Scientist: The target is a putative homing endonuclease from a viral metagenome, and the sequence may be just one domain of it. Target sequence: MQRLNWVGQSWLRTKYDRNEIRVFTDYCEMDLYDRYGDVRATTFFDVTDIDKVRGIKWSVGADGCPVGVLKGKHTFLYRYLMDAPTALQVDHINGNVLDNRRGNLRLATHAQQRHNVSVVASNTGVKGVSYNRRDKSYIATVWCDHIRHSKVFSSLSEAEYWVRSKREELHGEFTNHGSIS
The binder is a 93-residue minibinder. Starting sequence: EKLEKLEKLFEKFKEELKEEAKKSGDNSESTSSESPSSPFPFPFFYSSGGILVAIRIDEKNNSLNVSARLSGSADPDRVKLLIAFIEAIRKLQ

Modelled complex:
Amino acid sequence: MQRLNWVGQSWLRTKYDRNEIRVFTDYCEMDLYDRYGDVRATTFFDVTDIDKVRGIKWSVGADGCPVGVLKGKHTFLYRYLMDAPTALQVDHINGNVLDNRRGNLRLATHAQQRHNVSVVASNTGVKGVSYNRRDKSYIATVWCDHIRHSKVFSSLSEAEYWVRSKREELHGEFTNHGSIS
Amino acid sequence: EKLEKLEKLFEKFKEELKEEAKKSGDNSESTSSESPSSPFPFPFFYSSGGILVAIRIDEKNNSLNVSARLSGSADPDRVKLLIAFIEAIRKLQ
């Protein structure tokens, strides 16, 4: 499994174990596992949220978003972190749904969310990639189970590659990946 | 300077982890990891109770980088101590 830039010690992990968290000075990384125990994605959140995050086991949904179960109910990590009321959605300011640091999260109405999606879809000719003229950057977006997955890039080609790769990941289809013959 | 403050914060962190290990009792297998006896050589590594800590110098920014890896079974009270330690290091910078 992936290791940090330190002594290569690792713990044995089963699919029943809670997520491993890598803690850095400014943020955390948490690997999200599928039902077979393989890492499918990595999400980011604030160090101060570790206790809240560790209270639930998190997995990756079919759409690549972090999903957990709290008292028998499905919940999304960003809604859980924000204690989002049912009437409001959580908007990722940089458009990356795996970036769940609080500075990247805000509560929004459905109308505000729909407006942002509309604008993003329209201006580069690449599906799921828009250009932010103010920041001079490209926003790559993939929708997954009513959740927006986004990442910001300085070039259109990097954004396009990310979108295409993310869509392939969400299909769950692998041809030469990780198989033992 | 920052190094002296780091040493004080780290010693406090270690003592607090030892106090939590006495309370839980059952987490002793990982608690005995020892740092090398040399002065703070970077990268510096420490392991206790399902927590691995690495401290290194970010030469580009002339700052300290603290990172840790948490086992999914790491004790919540020890994790709180780690959070406090990392936040204190963050405030040094």
Which part of the target does it sit on?

Colleague: A strand running from the target's Ile21 to Phe24, with Thr25 just after it, a helix carrying Val47, Ile50, Asp51 and Arg54, and two loop tryptophans, Trp6 and Trp11. The binder's third strand pairs with the target strand, and its second helix lies against the target helix. Structures and binding changes alike come from a structure prediction model; none of this is measured.

Scientist: Start on the third strand, at neighbouring positions. Is the p.Ala68Phe/p.Arg69Gln mutant a stronger binder than the parent?

Colleague: No, it is predicted to be weaker, so the parent stays. In the parent, the binder's Ala68 shares a backbone hydrogen bond with the target's Val23, while Arg69 lies on Trp6 and Trp11 and forms a salt bridge with Glu20. The model finds no reliable placement for the mutant, so its new contacts can't be read. Glutamine has no charge to offer Glu20, which may contribute, but the two substitutions aren't separated.

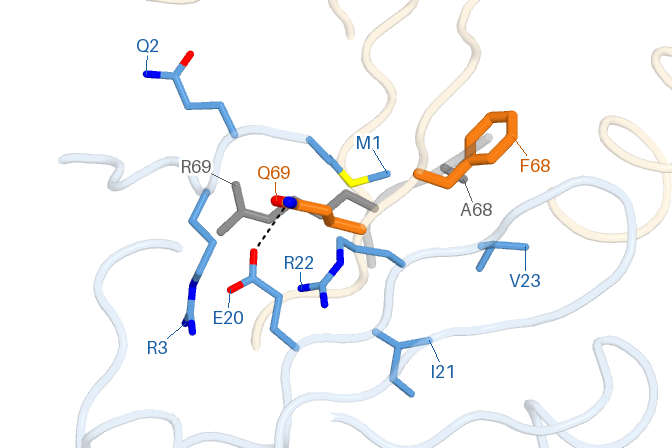
Close-up of p.Ala68Phe/p.Arg69Gln, with the old side chains gray, the new ones orange and the target's residues, including Glu20, Arg22 and Val23, blue. Dashes in these pictures mark polar contacts in a single prediction; some don't hold up in repeat predictions, and the text doesn't count them.

Scientist: Next, p.Val66Ile/p.Ala74Pro, one on the strand and one in the loop before the second helix. Are they expected to enhance affinity or reduce it?

Colleague: Expected to reduce it, and neither is carried forward. The parent's Val66 and Ala74 both use their backbones, hydrogen-bonding to the target's Thr25 and Arg54 respectively. The mutant's pose is too uncertain to show what becomes of those bonds, or which substitution matters.

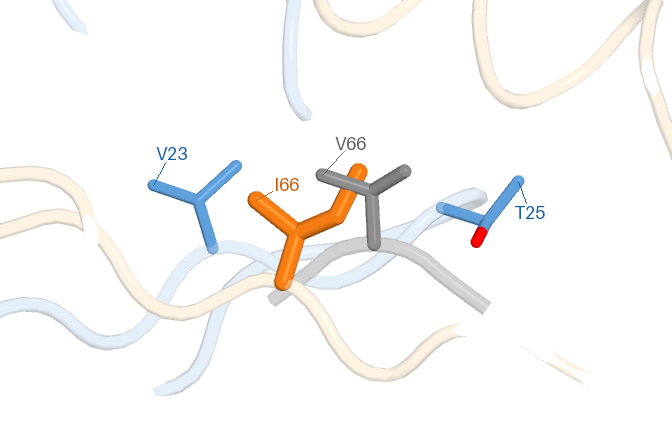
Close-up of p.Val66Ile, with the target's Val23 and Thr25.

Scientist: Does binding rise after p.Gly50Ala/p.Ala68Leu?

Colleague: No, the prediction is that it falls, and the parent is kept. Gly50, in a binder loop, only grazes the target's Trp11, while Ala68 is in the strand pairing with Val23. Leucine's extra bulk at 68 may be hard to fit there, but the mutant has no trustworthy pose to confirm it.

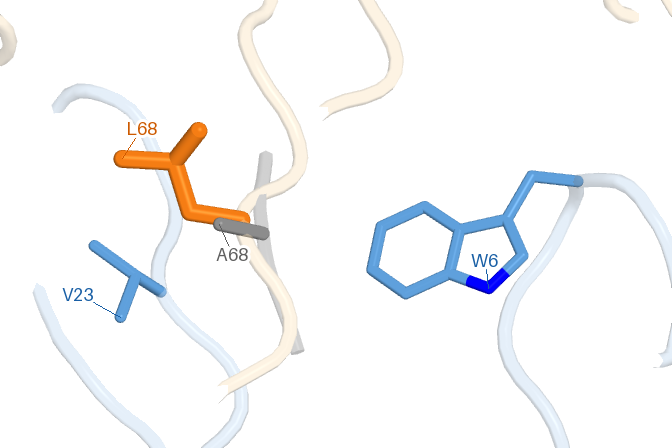
Close-up of p.Ala68Leu laid onto the parent's pose, with the target's Trp6 and Val23.

Scientist: Is binding impaired by p.Pro76Val, in the second helix?

Colleague: Yes, impaired, by the model's estimate, so proline stays. Pro76 has only faint contact with the target's Asp51 and Arg54, and the mutant's placement is unclear. The contacts don't explain this loss.

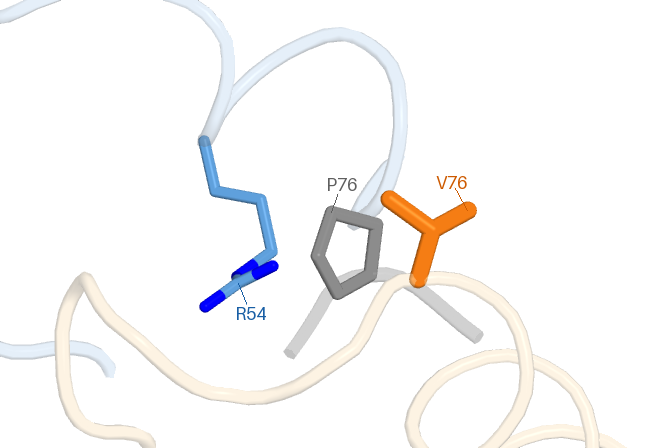
Close-up of p.Pro76Val, with the target's Arg54.

Scientist: Is the p.Ala68Ile/p.Ile83Val mutant an improvement over the parent for binding the target?

Colleague: No, it is a predicted step backward, and the parent is unchanged. Ile83, on the second helix, rests against the target's Ile50; valine is still greasy but smaller. At 68, isoleucine again adds bulk beside Val23. Either could be at fault, and the model doesn't settle on a pose that would tell.

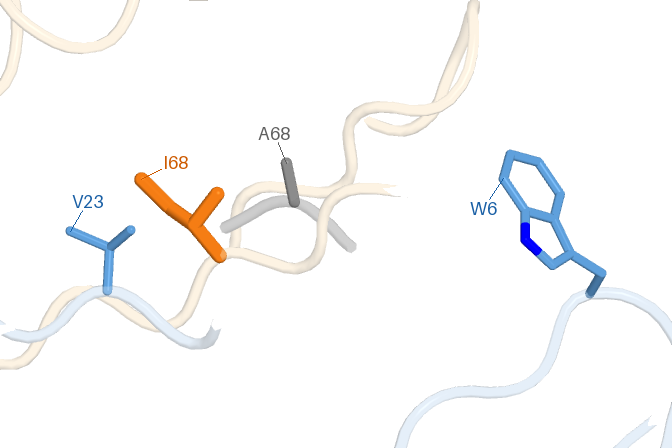
Close-up of p.Ala68Ile, with the target's Trp6 and Val23.

Scientist: Leucine at 68 again, now with a neighbour: is the p.Ser67Val/p.Ala68Leu mutant stronger than the parent?

Colleague: No, weaker, as modelled, and it is dropped. The parent's Ser67 touches the target's Trp6 and Phe24, so a greasier valine might look suitable. Still, the pair loses ground, and without a dependable pose the blame can't be divided. Every substitution at 68 so far enlarges the side chain and comes out worse, though always with a partner.

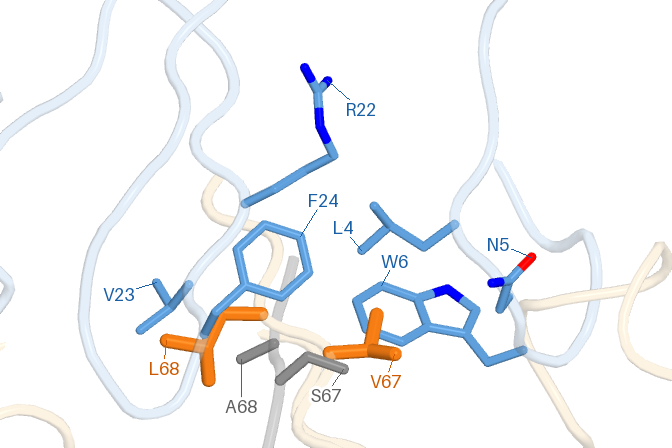
Close-up of p.Ser67Val/p.Ala68Leu laid onto the parent's pose, with target residues including Trp6, Val23 and Phe24.

Scientist: Is p.Ala74Val, on its own, expected to be affinity-enhancing or affinity-reducing?

Colleague: Expected to be reducing, so alanine remains. Ala74 gives a backbone hydrogen bond to the target's Arg54. Valine doesn't remove that backbone, but its bulk may disturb the loop; the uncertain pose leaves this a guess.

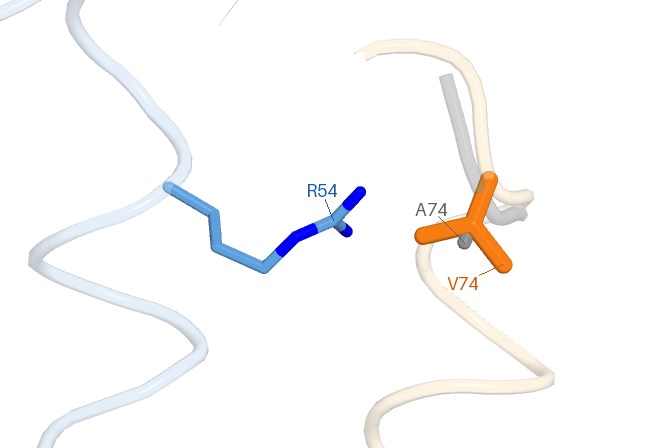
Close-up of p.Ala74Val laid onto the parent's pose, with the target's Arg54.

Scientist: And p.Gly72Leu, in the same loop: does binding rise?

Colleague: No, it is predicted to fall, and the parent holds. Gly72 also hydrogen-bonds to Arg54 through its backbone. Leucine puts a large side chain where there was none, which probably crowds the loop, though the model gives no firm pose for it.

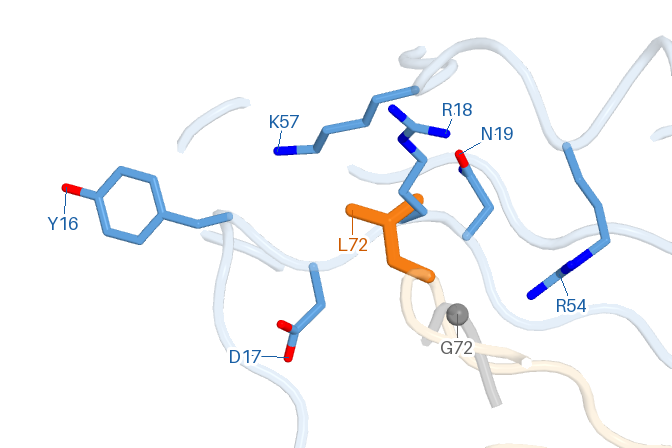
Close-up of p.Gly72Leu laid onto the parent's pose, with target residues including Arg18 and Arg54.

Scientist: Is binding impaired by p.Phe45Trp/p.Leu70Val, on the first and third strands?

Colleague: No, it's preserved: the prediction is about level, which isn't enough to replace the parent. Phe45 lies against the target's Asn5, Trp6 and Val7, and Trp45 has no steady contact. Leu70 touches Ile21, Val23 and Ile50; the smaller Val70 loses that packing but keeps its backbone pairing with Ile21. That surviving pairing may help hold binding level, as may the binder's Phe40, which now meets Trp6.

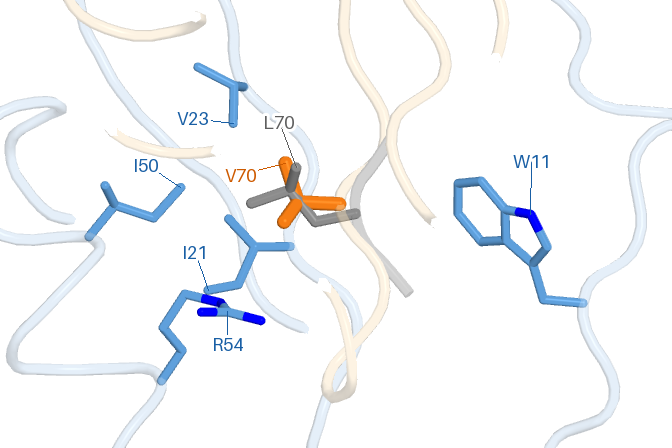
Close-up of p.Leu70Val, with target residues including Ile21, Val23 and Ile50.

Scientist: Now p.Val66Ile without the proline. Is it an improvement over the parent?

Colleague: Yes, a large one by prediction, and it becomes the new parent. Ile66 hydrogen-bonds with the target's Thr25 backbone to backbone, and keeps the earlier backbone bond to Thr25. Gly72 now bonds to Arg18, and Ile86 moves from Val23 to Val47. The slightly larger side chain may favor this better-paired strand. It also suggests that proline at 74 was what spoiled the earlier pair.

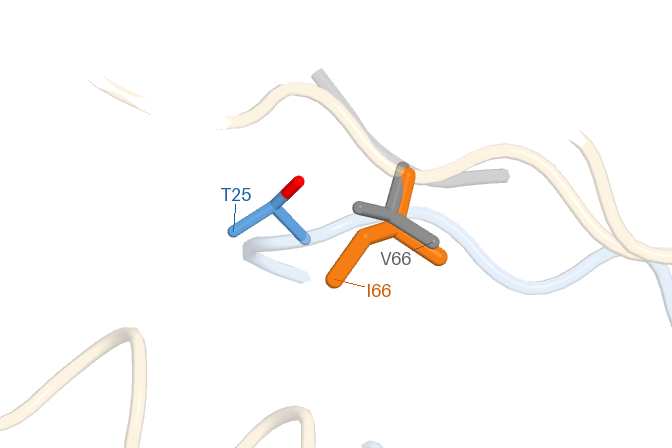
Close-up of p.Val66Ile, with the target's Thr25.

Scientist: With Ile66 in place, is the p.Ser67Phe/p.Ile83Asn mutant stronger than the parent?

Colleague: No, far weaker in the model's view, and it goes no further. In this parent, Ser67 touches the target's Phe24, and Ile83 rests on Val47 and Ile50. Asparagine puts a polar group against those two greasy residues, a likely cost. The large phenylalanine may also hurt; the pose is too unsure to separate them.

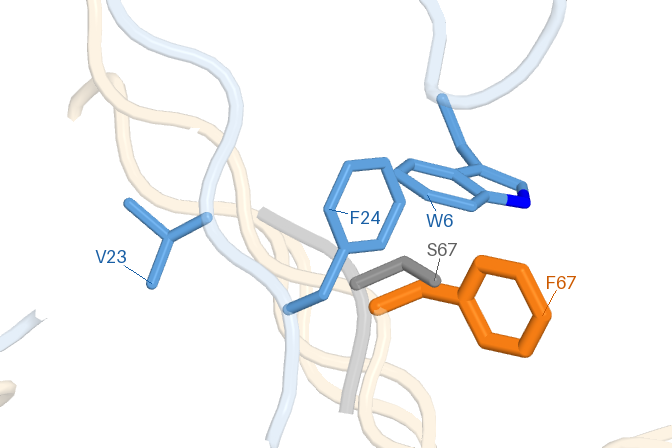
Close-up of p.Ser67Phe laid onto the parent's pose, with the target's Trp6, Val23 and Phe24.

Scientist: Is p.Ala54Ile/p.Lys80Arg, on the second strand and second helix, expected to enhance affinity or reduce it?

Colleague: Expected to enhance it, plainly, so both substitutions join the parent. Lys80 has only slight contact with the target's Asp51, whereas Arg80 forms a salt bridge with it, pairing opposite charges. Ile54 loses Ala54's contact with Trp6, but the binder's Leu52 takes up Trp6 instead. The salt bridge is the likelier source of the gain, though the two aren't tested apart.

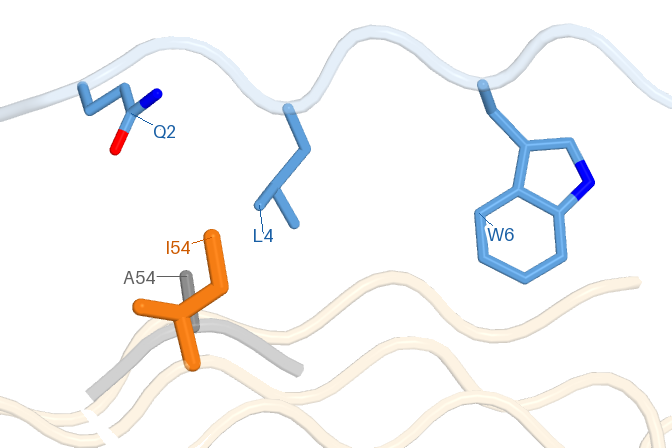
Close-up of p.Ala54Ile, with the target's Gln2, Leu4 and Trp6.

Scientist: Does binding rise after p.Gly50Arg/p.Arg69Thr?

Colleague: No, it falls a long way by prediction, and the parent stands. Thr69 touches the target's Glu20 and Arg22, but gives up Arg69's salt bridge with Glu20 and its packing on Trp6 and Trp11. Arg50 still only skims Trp11. Ile66 also loses both hydrogen bonds to Thr25. An uncharged threonine can't replace the salt bridge, but Arg50 may share the blame.

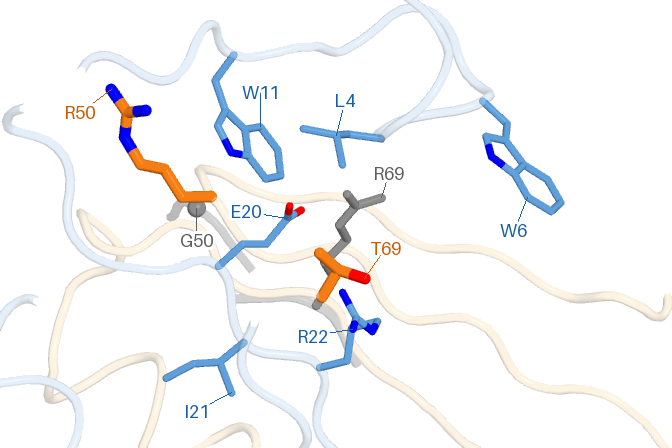
Close-up of p.Gly50Arg/p.Arg69Thr, with target residues including Trp6, Trp11 and Glu20.

Scientist: Is binding impaired by p.Arg56Ile/p.Ile86Val?

Colleague: No, it's preserved, at about the parent's predicted level, so the parent stays. Val86 keeps Ile86's contacts with the target's Thr25 and Val47, which fits one greasy side chain replacing another. Arg56 has no steady contact, and Ile56 just reaches Leu4. Elsewhere, Arg69 loses its salt bridge with Glu20 and Arg90 loses its own with Asp26, while Ser71 gains a backbone bond to Arg54. Why these changes balance isn't clear.

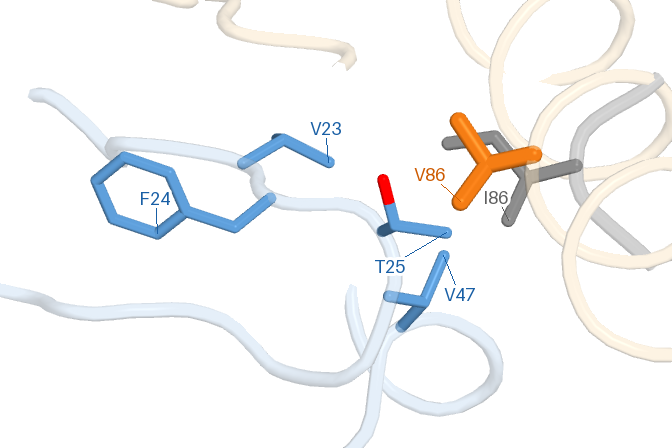
Close-up of p.Ile86Val, with the target's Val23, Phe24, Thr25 and Val47.

Scientist: Is the p.Asn65Ser/p.Ile66Trp mutant an improvement over the parent?

Colleague: No, it's a long step backward in the prediction, and Ile66 is retained. Trp66 does make contacts: its side chain hydrogen-bonds to the backbone of the target's Phe24, and it rests on Thr25. Ser65 touches Thr25 too. But Ile86 and Arg90 both lose Thr25, perhaps because tryptophan is too big for the space. Ser65 can't be ruled out as a contributor.

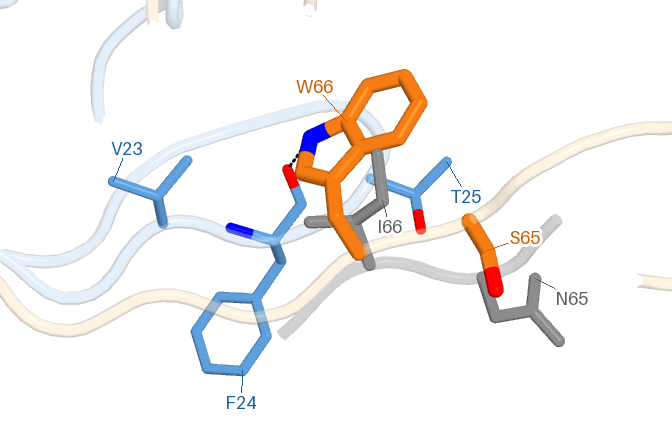
Close-up of p.Asn65Ser/p.Ile66Trp, with the target's Val23, Phe24 and Thr25.

Scientist: And p.Gly50Arg alone: stronger than the parent?

Colleague: No, far weaker, as predicted, and the parent is kept. Arg50 gains a salt bridge with the target's Asp17 and packs against Trp11, yet the whole pose shifts. Ile66 loses its hydrogen bonds to Thr25, and Arg69 leaves Trp11 and ends up near Arg22, where like charges repel. The new local contacts apparently don't repay those losses.

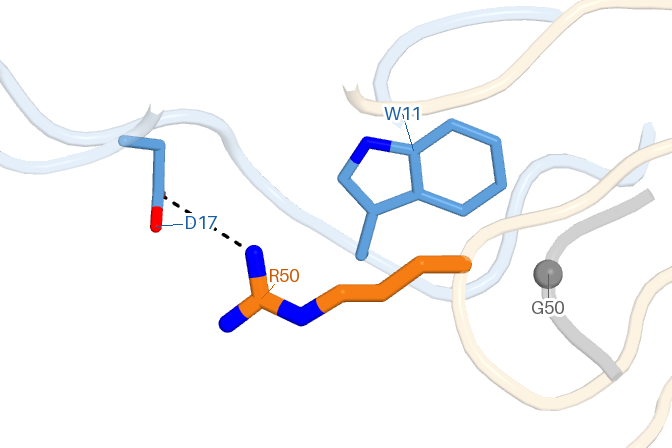
Close-up of p.Gly50Arg, with the target's Trp11 and Asp17.

Scientist: Which design is the best overall?

Colleague: The parent carrying p.Ala54Ile/p.Val66Ile/p.Lys80Arg, predicted to bind far better than the start. Its sequence: EKLEKLEKLFEKFKEELKEEAKKSGDNSESTSSESPSSPFPFPFFYSSGGILVIIRIDEKNNSLNISARLSGSADPDRVRLLIAFIEAIRKLQ

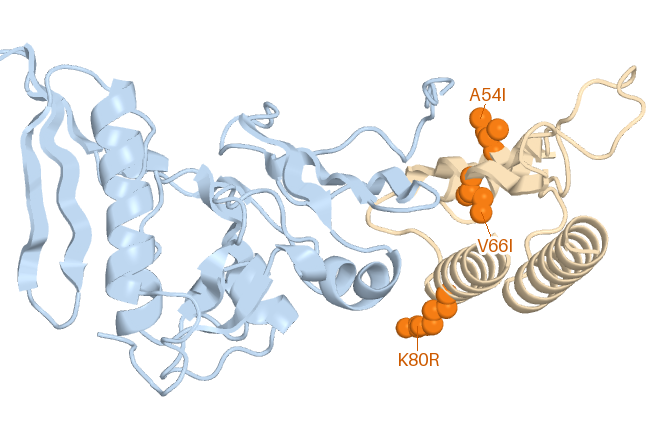
The whole final complex, with the target pale blue, the binder pale orange and the side chains that differ from the start as orange spheres.

Scientist: So what does this target want from a binder?

Colleague: First, the predictions favor a well-paired third strand. Position 66 wants isoleucine: valine is predicted weaker, and tryptophan did badly, though alongside another substitution. Alanine looks best at 68, where every larger residue tried came with a partner and lost. Position 70 pairs through its backbone and seems to tolerate leucine or valine.

Second, the helix wants greasy side chains at 83 and 86, facing the target's Val47 and its neighbours. Isoleucine or valine serves at 86; at 83, valine and asparagine both appear only in losing pairs.

Third, arginines suit the target's acids: Arg80 for Asp51, Arg90 for Asp26 and Arg69 for Glu20, with Arg69 also covering the tryptophans. Support for 69 and 80 comes from paired substitutions, and 90 was never varied.

Finally, avoid bulk in the loops: keep Gly72 and Ala74, and above all don't put arginine at 50. Pro76 is also best left alone, for reasons the contacts don't show.